User: What surface does this antibody Fv cover on its target, a putative endonuclease from Bacteroidota?

Target: MYYVYILYSPTKDKYYIGYTGQLTDRFQRHQQGRSKSTKAGRPWLIAYLERFDDPTGAYRRESYIKKQKSRKYVQALVDSYHANPFPLPSQ

Starting Fv: VH: EVQLVQSGAEVKKPGASVKVSCKASGYTFTTSLIHWVRQAPGQGLEWIGYIDPGFGYTTYRRKFQGRVTMTADTSTSTVYMELSSLRSEDTAVYYCARSYPLGLHLDYWGQGTLVTVSS VL: DVQVTQSPSSLSASVGDRVTITCRSSQSLVTDSGKNRLSWYLHKPGKAPQLLIYEASNRASGVPDRFSGSGSGTDFTLTISSLQPEDFATYYCQQSISEPHTFGQGTKVEIK

The predicted pose of the binder on its target:
């Protein structure tokens, strides 16, 4: 199971977009300051999740979101997710 | 209709531990951080730390590091704060509070739990 | 750690008075996008604290419009335009730009 995720830093008022097959481990690394790209923006909050069966779909979706270079587009994804968030990965 | 309901008052001796519960309702439990804040008699508000209930990530103010543990049970929508090696200076009202989704401001608070540490 | 200091520590006022409380931060509370990570809370004895203002100037839901916040960077103000009997309490500012999320020492507003 793979995920495209968007993190929000209320401290920096910034989004971070990534994908992973290990959501809990990857998010923990961001929160513990073990990633240089996100260390300064802690705490990071899950603002959006999208589930994929394979890594290619997740990679292409992440690339598409980044290619938009649009905070407005990212905000729309975030708003749609918070209207109906799915349960955290426990499967 | 967001509510945070805390466990009842506690009286402890120095060196003991206390575990305070905070049951959340009226919102999706895993979408907000839960912070803990205390107020000792005659003092102001003191931030202790927070937990992300969805992933179990915690951050504690340095003075509490090593003595405080926060945990969450998503099946009961409950967070816990355990404070060990209690001292008389730990006598305070302890509050849980949620942060606004995607924010850090504390929009809903529990009713408070008085912890008294006396010899 | 970022320190926030309130002024005055206490004040006495009459119903209908305009009340101003200041909060000064040891570091800027502004994000790169221009948002200020400063909140104001009201706290009465025996009750939980109540959020009044977030991001320096946004009134929380259900908070009367006599409460307003202003300021940016290091200097912030809470104003009560016409003090009501239910407004005597202790007021706290809190910064959330960096951990620990420190509170000011509080301002006690007493009715004359």
């Amino acid at each position: 199971m793979y995920y495209v995720y968007i993190l929000y830093s209320p401290t920096k008022d910034k989004y971070y977009i990534g994908y992973t097959g290990q959501l809990t481990d990857r998010f923990q690394r961001h929160q513990q300051g073990r990633s240089k790209s996100t260390k300064a923006g802690r705490p990071w909050l899950i603002a959006y999740l999208e589930r994929f069966d394979d890594p290619t779909g997740a990679y292409r979706r992440e690339s598409y979101i980044k290619k938009q270079k649009s905070r407005k587009y990212v905000q729309a994804l975030v708003d749609s997710y918070h209207a109906n968030p799915f349960p955290l990965p426990s499967q | 209709e967001v509510q945070l309901v805390q466990s009842g008052a506690e009286v402890k001796k120095p060196g003991a531990s206390v575990k305070v519960s905070c049951k959340a309702s009226g919102y999706t439990f895993t979408t907000s951080l839960i912070h803990w804040v205390r107020q000792a008699p005659g003092q102001g508000l003191e931030w202790i730390g927070y937990i992300d209930p969805g992933f179990g990530y915690t951050t504690y103010r340095r003075k509490f590091q090593g003595r405080v543990t926060m945990t969450a049970d998503t099946s009961t929508s409950t967070v816990y704060m355990e404070l060990s090696s209690l001292r008389s200076e730990d006598t305070a009202v302890y509050y849980c509070a949620r942060s606004y989704p995607l924010g850090l401001h504390l929009d809903y608070w529990g009713q408070g739990t008085l912890v008294t540490v006396s010899s | 750690d970022v320190q926030v200091t309130q002024s005055p520590s206490s004040l006495s006022a009459s119903v209908g008075d305009r009340v101003t409380i200041t909060c000064r931060s040891s570091q800027s509370l502004v994000t790169d996008s221009g948002k200020n990570r400063l909140s104001w809370y009201l706290h009465k004895p025996g009750k939980a604290p109540q959020l009044l203002i977030y991001e320096a100037s946004n009134r929380a839901s259900g908070v009367p419009d006599r409460f307003s916040g202003s300021g940016s960077g290091t200097d912030f103000t809470l104003t009560i335009s016409s003090l009501q009997p239910e407004d005597f309490a202790t007021y706290y500012c809190q910064q959330s730009i960096s951990e620990p999320h420190t509170f000011g020492q509080g301002t006690k507003v007493e009715i004359k």

Reply: It covers a largely hydrophobic patch of strands, helices and loops, with polar and charged residues alongside. Every structure here, and every gain, loss or tie, is computed rather than measured. Numbering is sequential along each chain; binder residues are marked heavy or light, and the incumbent is the best design so far.

User: Heavy Tyr57 in CDR-H2 rests against target Gln31. Is p.Tyr57Phe an upgrade?

Reply: No, more of a predicted sidegrade. Phenylalanine keeps that contact, so the hydroxyl seems dispensable.

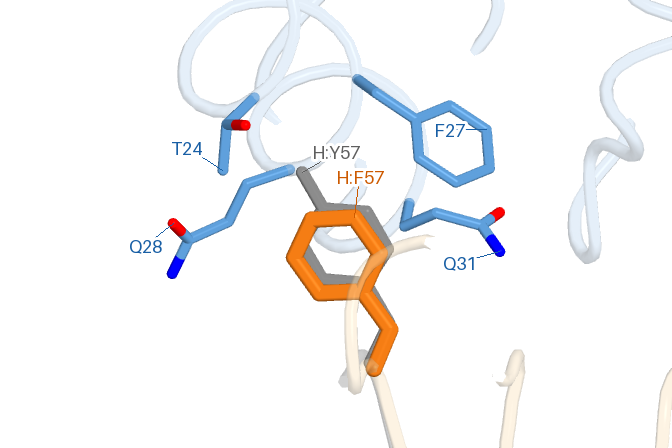
Heavy p.Tyr57Phe, with the old side chain gray, the new one orange, and target Thr24, Phe27, Gln28 and Gln31 blue. In every panel, a dashed line is a polar contact in that particular model; the discussion ignores those that don't recur across predictions.

User: Heavy Thr30 in CDR-H1 touches target Leu88. Does p.Thr30Ile strengthen binding?

Reply: No, predicted binding stays about the same. Isoleucine meets the same leucine, and its extra hydrophobicity apparently adds little.

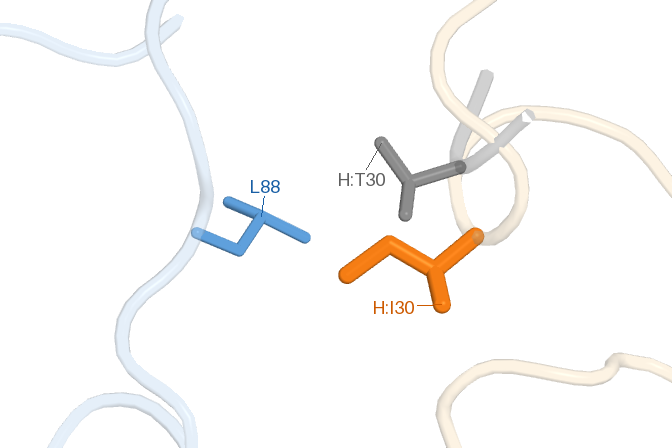
Heavy p.Thr30Ile beside target Leu88.

User: Light Glu99 in CDR-L3 grazes target Pro43. How's binding affected by p.Glu99Asn?

Reply: It isn't, really, in the prediction. Asparagine makes no lasting contact, and there is probably little to lose here.

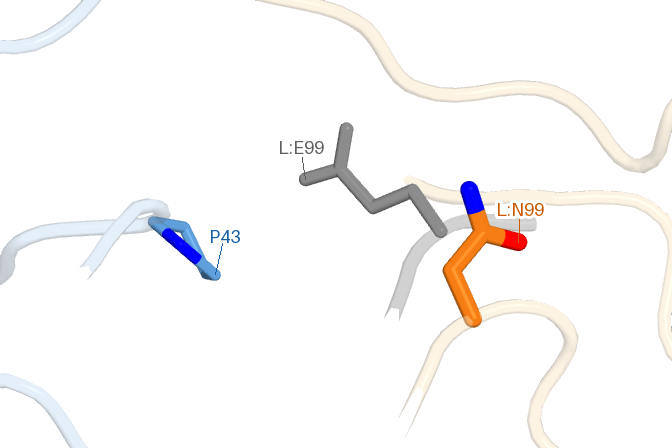
Light p.Glu99Asn near target Pro43.

User: Heavy Leu104 in CDR-H3 lies against target Pro10 and Pro43. After p.Leu104Pro, does the binder attach better?

Reply: No, it is predicted to attach less well. Its placement is too uncertain to read contacts from. Proline may cost the leucine's reach and constrain the loop's backbone.

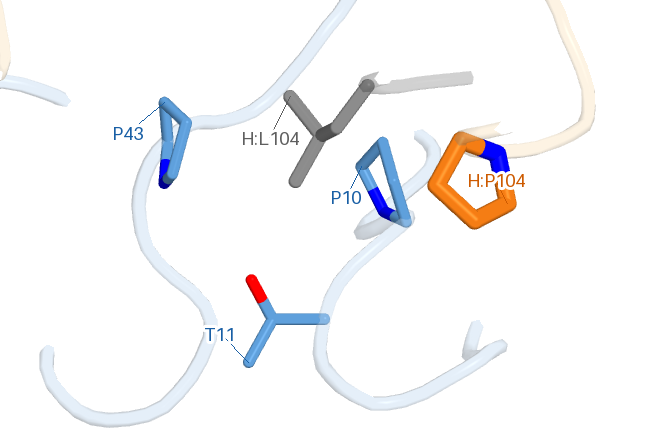
Heavy p.Leu104Pro with target Pro10, Thr11 and Pro43.

User: Light Ser33 in CDR-L1 touches and hydrogen-bonds to target Asp13. Would p.Ser33Asp make binding worse or better?

Reply: Worse, by prediction, with no reliable bound structure. A plausible cause is that a hydrogen-bond donor becomes a negative charge facing another aspartate.

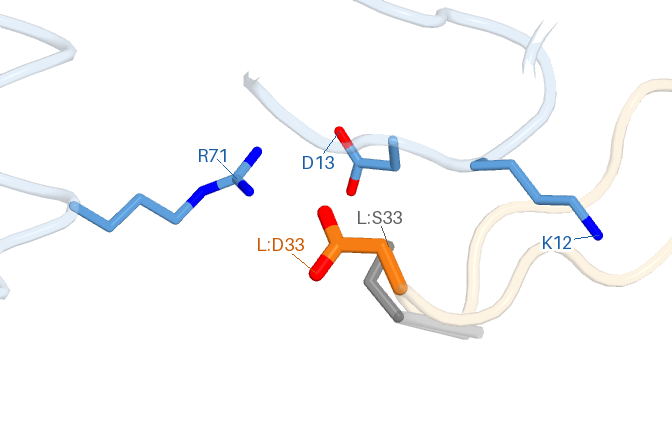
Light p.Ser33Asp laid onto the earlier design's pose, with target Lys12, Asp13 and Arg71.

User: Heavy Tyr50 in CDR-H2 leans on target Pro43. Is p.Tyr50Lys an upgrade?

Reply: No, a predicted downgrade, and how this design sits is unclear. Aromatic rings pair well with proline, and a flexible, charged lysine probably replaces that flat surface poorly.

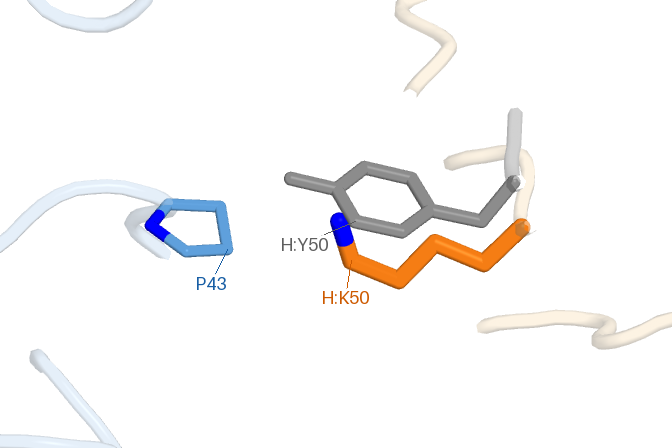
Heavy p.Tyr50Lys beside target Pro43.

User: Light Arg37 in CDR-L1 hydrogen-bonds to target Tyr8 and the backbone of target Pro10, and also rests on that proline. Does p.Arg37Lys strengthen binding?

Reply: Yes, it strengthens predicted binding, and this design replaces the start as the incumbent. Lysine loses those hydrogen bonds and only brushes the proline, so the contacts don't explain the gain.

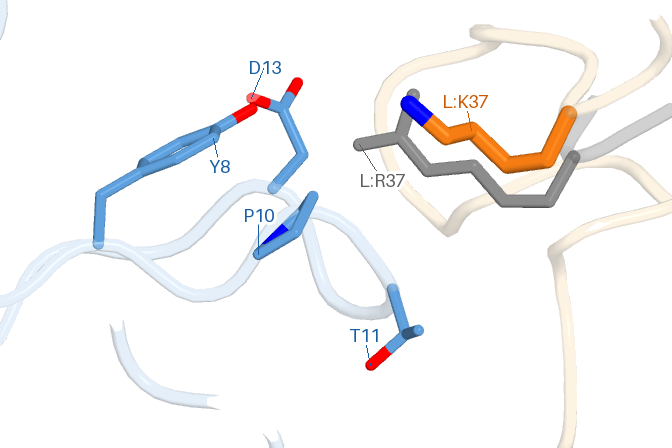
Light p.Arg37Lys with target Tyr8, Pro10, Thr11 and Asp13.

User: Light Ser96 in CDR-L3 just reaches target Thr11. How's binding affected by p.Ser96Leu?

Reply: Hardly at all, as computed, so the incumbent stays. Leucine's contact is equally faint. Elsewhere, light Asp32 gains a salt bridge to target Lys14, light Lys37 a hydrogen bond to the target Pro10 backbone, and the heavy Phe55 backbone one to target Gln28, without evident benefit.

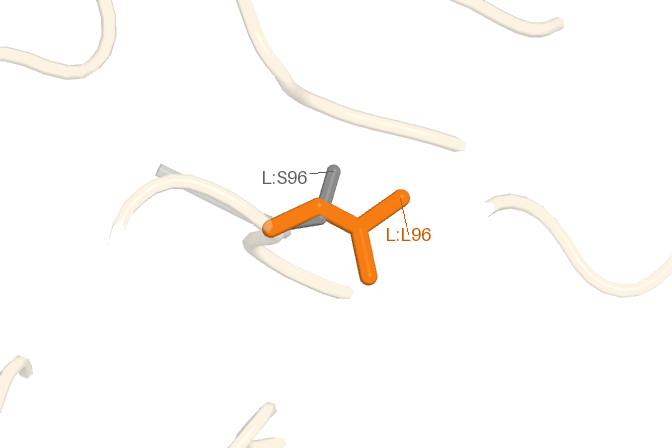
Light p.Ser96Leu, with no target residue close enough to draw.

User: Heavy Leu102 in CDR-H3 nestles among target Tyr8, Ala47 and His82. After p.Leu102Trp, does the binder attach better than before?

Reply: No, it is expected to attach far less well. No dependable pose emerges, but tryptophan is likely too bulky for the space leucine occupies.

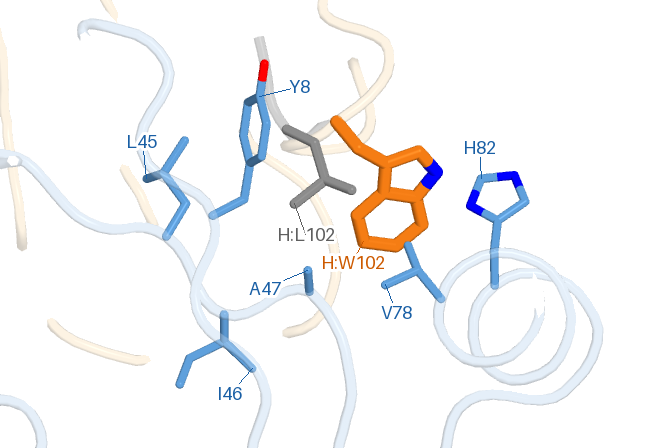
Heavy p.Leu102Trp with target Tyr8, Leu45, Ala47 and His82.

User: Heavy Asp52 in CDR-H2 hydrogen-bonds to target Gln31. Hypothetically, would p.Asp52Tyr make binding worse or better?

Reply: Better, in the prediction, and the edit joins light p.Arg37Lys in the incumbent. Tyrosine lies against target Phe27 and Leu45 and hydrogen-bonds to the target Ile46 backbone, while the heavy Phe55 backbone gains a hydrogen bond to target Gln28. A ring with a polar tip seems to suit this hydrophobic spot with its accessible backbone.

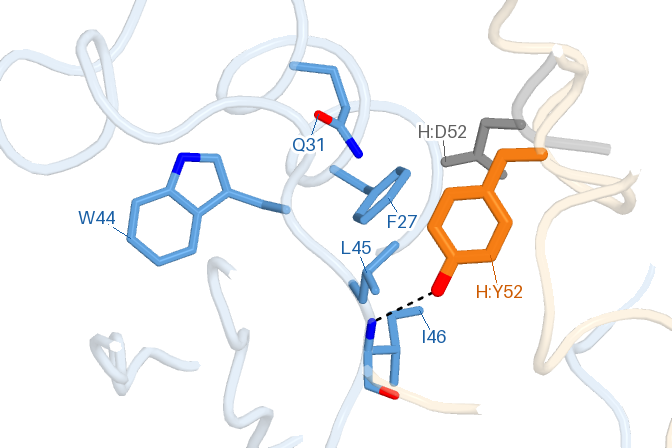
Heavy p.Asp52Tyr with target Phe27, Gln31, Leu45 and Ile46.

User: In this incumbent, heavy Leu102 still contacts target Tyr8, Ala47 and His82. Is p.Leu102Trp an upgrade here?

Reply: No, again a large predicted downgrade, with no trustworthy placement. The tyrosine at heavy 52 apparently does nothing to relieve the suspected crowding.

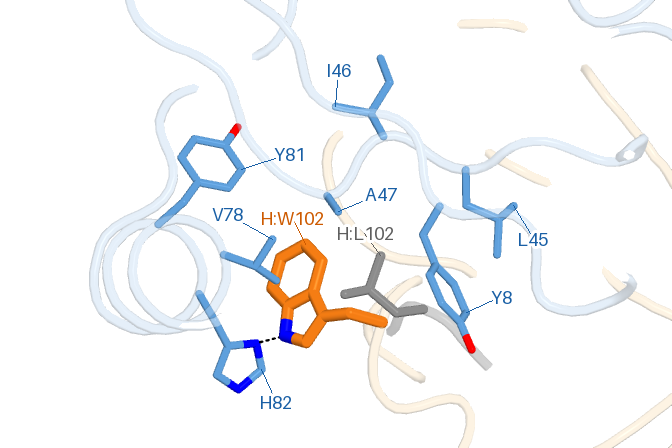
Heavy p.Leu102Trp with target Tyr8, Ala47, Tyr81 and His82.

User: Heavy Pro101 in CDR-H3 skims target His82. Does p.Pro101Phe strengthen binding?

Reply: Yes, modelled binding strengthens, and the incumbent takes this edit too. Phenylalanine presses against target Ala47, Tyr81 and His82, probably covering surface that proline cannot reach. Meanwhile, heavy Leu102 gives up its contact with target His82, and light Lys35 no longer sits near the like charge of target Arg71.

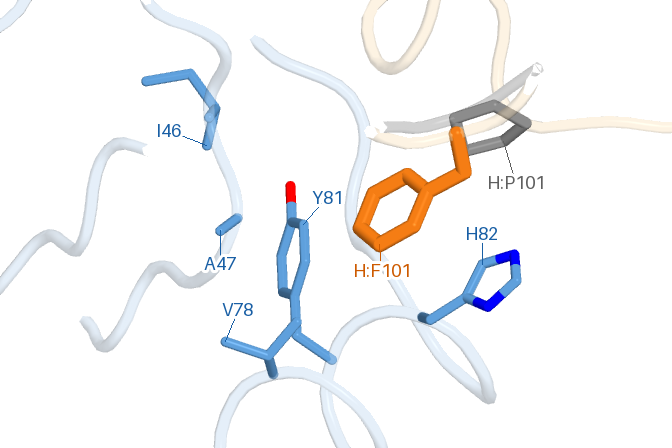
Heavy p.Pro101Phe with target Ala47, Val78, Tyr81 and His82.

User: Light Lys35 in CDR-L1 lies along target Asp13 and forms a salt bridge with it. How's binding affected by p.Lys35Arg?

Reply: Predicted binding barely moves, so lysine stays. Arginine keeps the salt bridge without the packing, suggesting that either positive side chain serves.

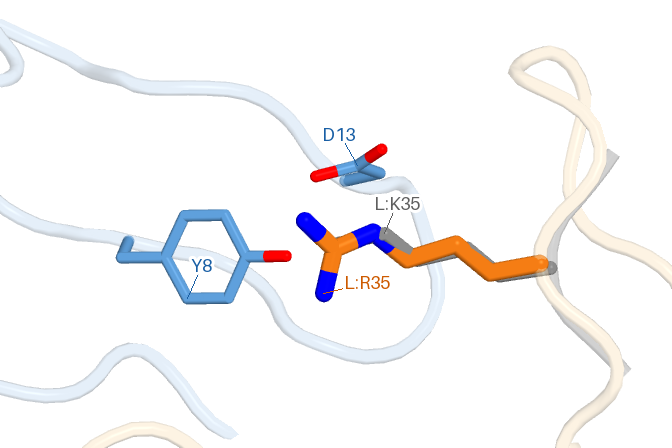
Light p.Lys35Arg with target Tyr8 and Asp13.

User: Heavy Gly103 in CDR-H3 has only a glancing contact with target Leu45. Can you say whether the binder attaches better after p.Gly103Ile?

Reply: It is predicted to attach less well. Isoleucine still only grazes that leucine, and heavy Tyr100 gains contact with target His82, so the contacts leave the loss unexplained. The loop may need glycine's backbone freedom.

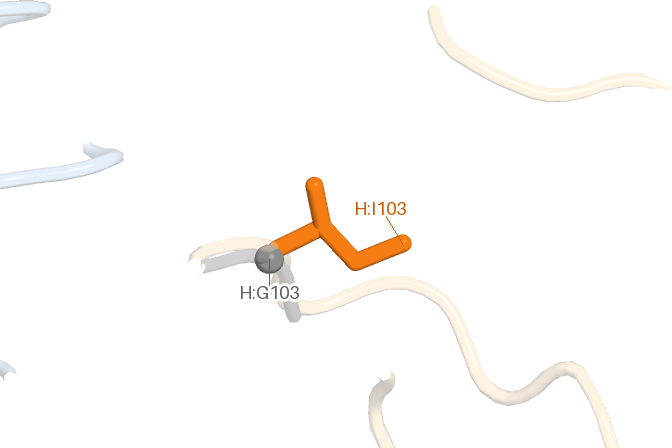
Heavy p.Gly103Ile, with no target residue within drawing distance.

User: Heavy Tyr52 touches target Phe27 and Leu45 and hydrogen-bonds to the target Ile46 backbone. Would p.Tyr52Trp make binding worse or better?

Reply: Worse, as modelled. Tryptophan spreads over target Phe27, Trp44, Leu45 and Ile46, but the hydrogen bond disappears, and heavy Thr31 loses touch with target Pro85. Broader packing apparently fails to make up for tyrosine's hydroxyl and fit.

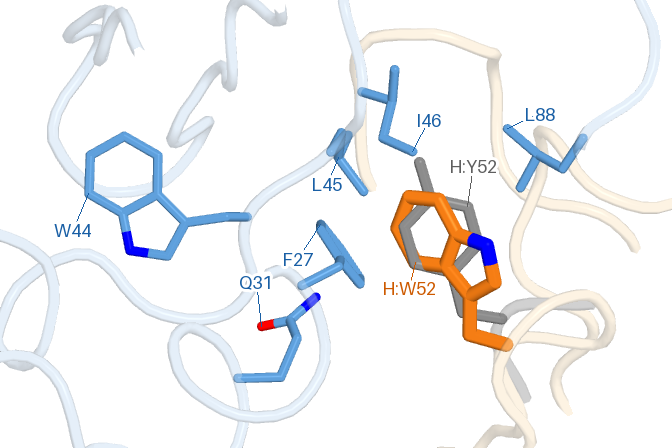
Heavy p.Tyr52Trp with target Phe27, Trp44, Leu45 and Ile46.

User: Heavy Phe101 sits against target Ala47, Tyr81 and His82. Is p.Phe101Trp an upgrade?

Reply: No, a computed sidegrade, so phenylalanine stays. Tryptophan meets the same residues; there seems to be room for the larger ring but no reward.

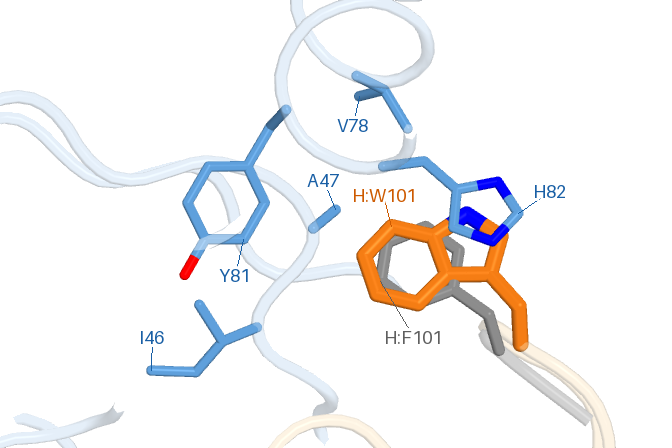
Heavy p.Phe101Trp with target Ala47, Val78, Tyr81 and His82.

User: Light Thr31 in CDR-L1 contacts target Thr11. Does p.Thr31Ile strengthen binding?

Reply: No, expected binding stays about the same. Isoleucine keeps that contact and also reaches target Asp13, but a hydrocarbon probably gains little against a charged residue.

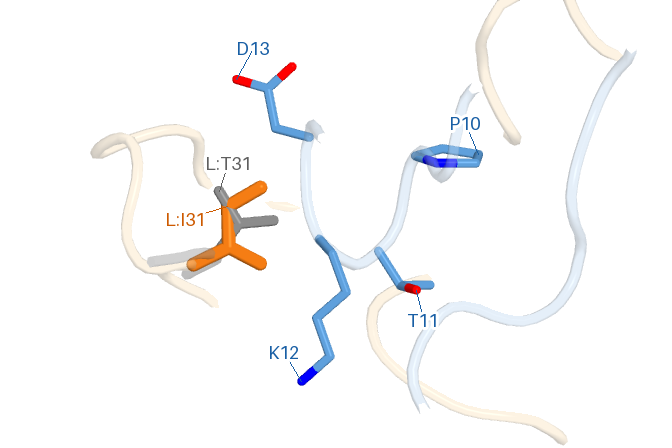
Light p.Thr31Ile with target Pro10, Thr11, Lys12 and Asp13.

User: Which design comes out best overall?

Reply: The incumbent, carrying heavy p.Asp52Tyr/p.Pro101Phe and light p.Arg37Lys. It is predicted to bind far better than the start, and its interface is modelled with confidence.

Its sequence: VH: EVQLVQSGAEVKKPGASVKVSCKASGYTFTTSLIHWVRQAPGQGLEWIGYIYPGFGYTTYRRKFQGRVTMTADTSTSTVYMELSSLRSEDTAVYYCARSYFLGLHLDYWGQGTLVTVSS VL: DVQVTQSPSSLSASVGDRVTITCRSSQSLVTDSGKNKLSWYLHKPGKAPQLLIYEASNRASGVPDRFSGSGSGTDFTLTISSLQPEDFATYYCQQSISEPHTFGQGTKVEIK

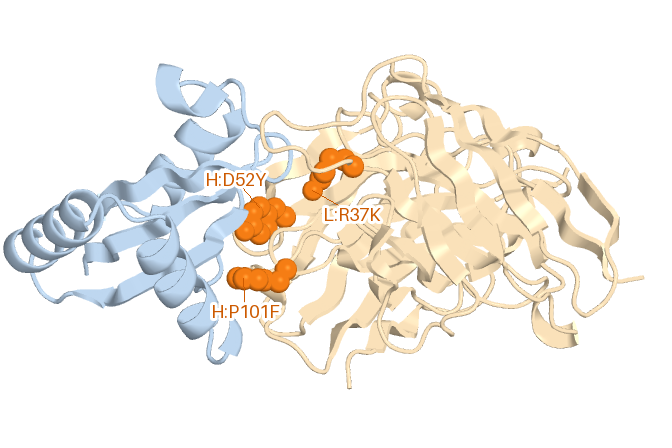
The whole final complex, with the target pale blue, the binder pale orange, and side chains that differ from the start as orange spheres.

User: What does this target want from a binder?

Reply: The predictions favor well-fitted hydrophobic side chains around the target strand from Leu45 to Ala47 and its neighbouring helices. That means tyrosine at heavy 52, combining packing with a hydrogen bond to the backbone, and phenylalanine or tryptophan at heavy 101, against target Tyr81 and His82. They favor keeping heavy Leu102 against that strand, heavy Gly103 beside it, heavy Tyr50 on target Pro43 and heavy Leu104 on target Pro10. Heavy Phe55 makes broad contact around target Phe27, though no edit tests it.

On the light chain, they favor serine at 33 and lysine or arginine at 35, both facing target Asp13, and lysine over arginine at 37, for unclear reasons. Extra hydrophobicity at heavy 30, light 31 or light 96 brings no clear predicted gain.

They disfavor tryptophan at heavy 102 most strongly, and also lysine at heavy 50, tryptophan at heavy 52, isoleucine at heavy 103, proline at heavy 104 and aspartate at light 33.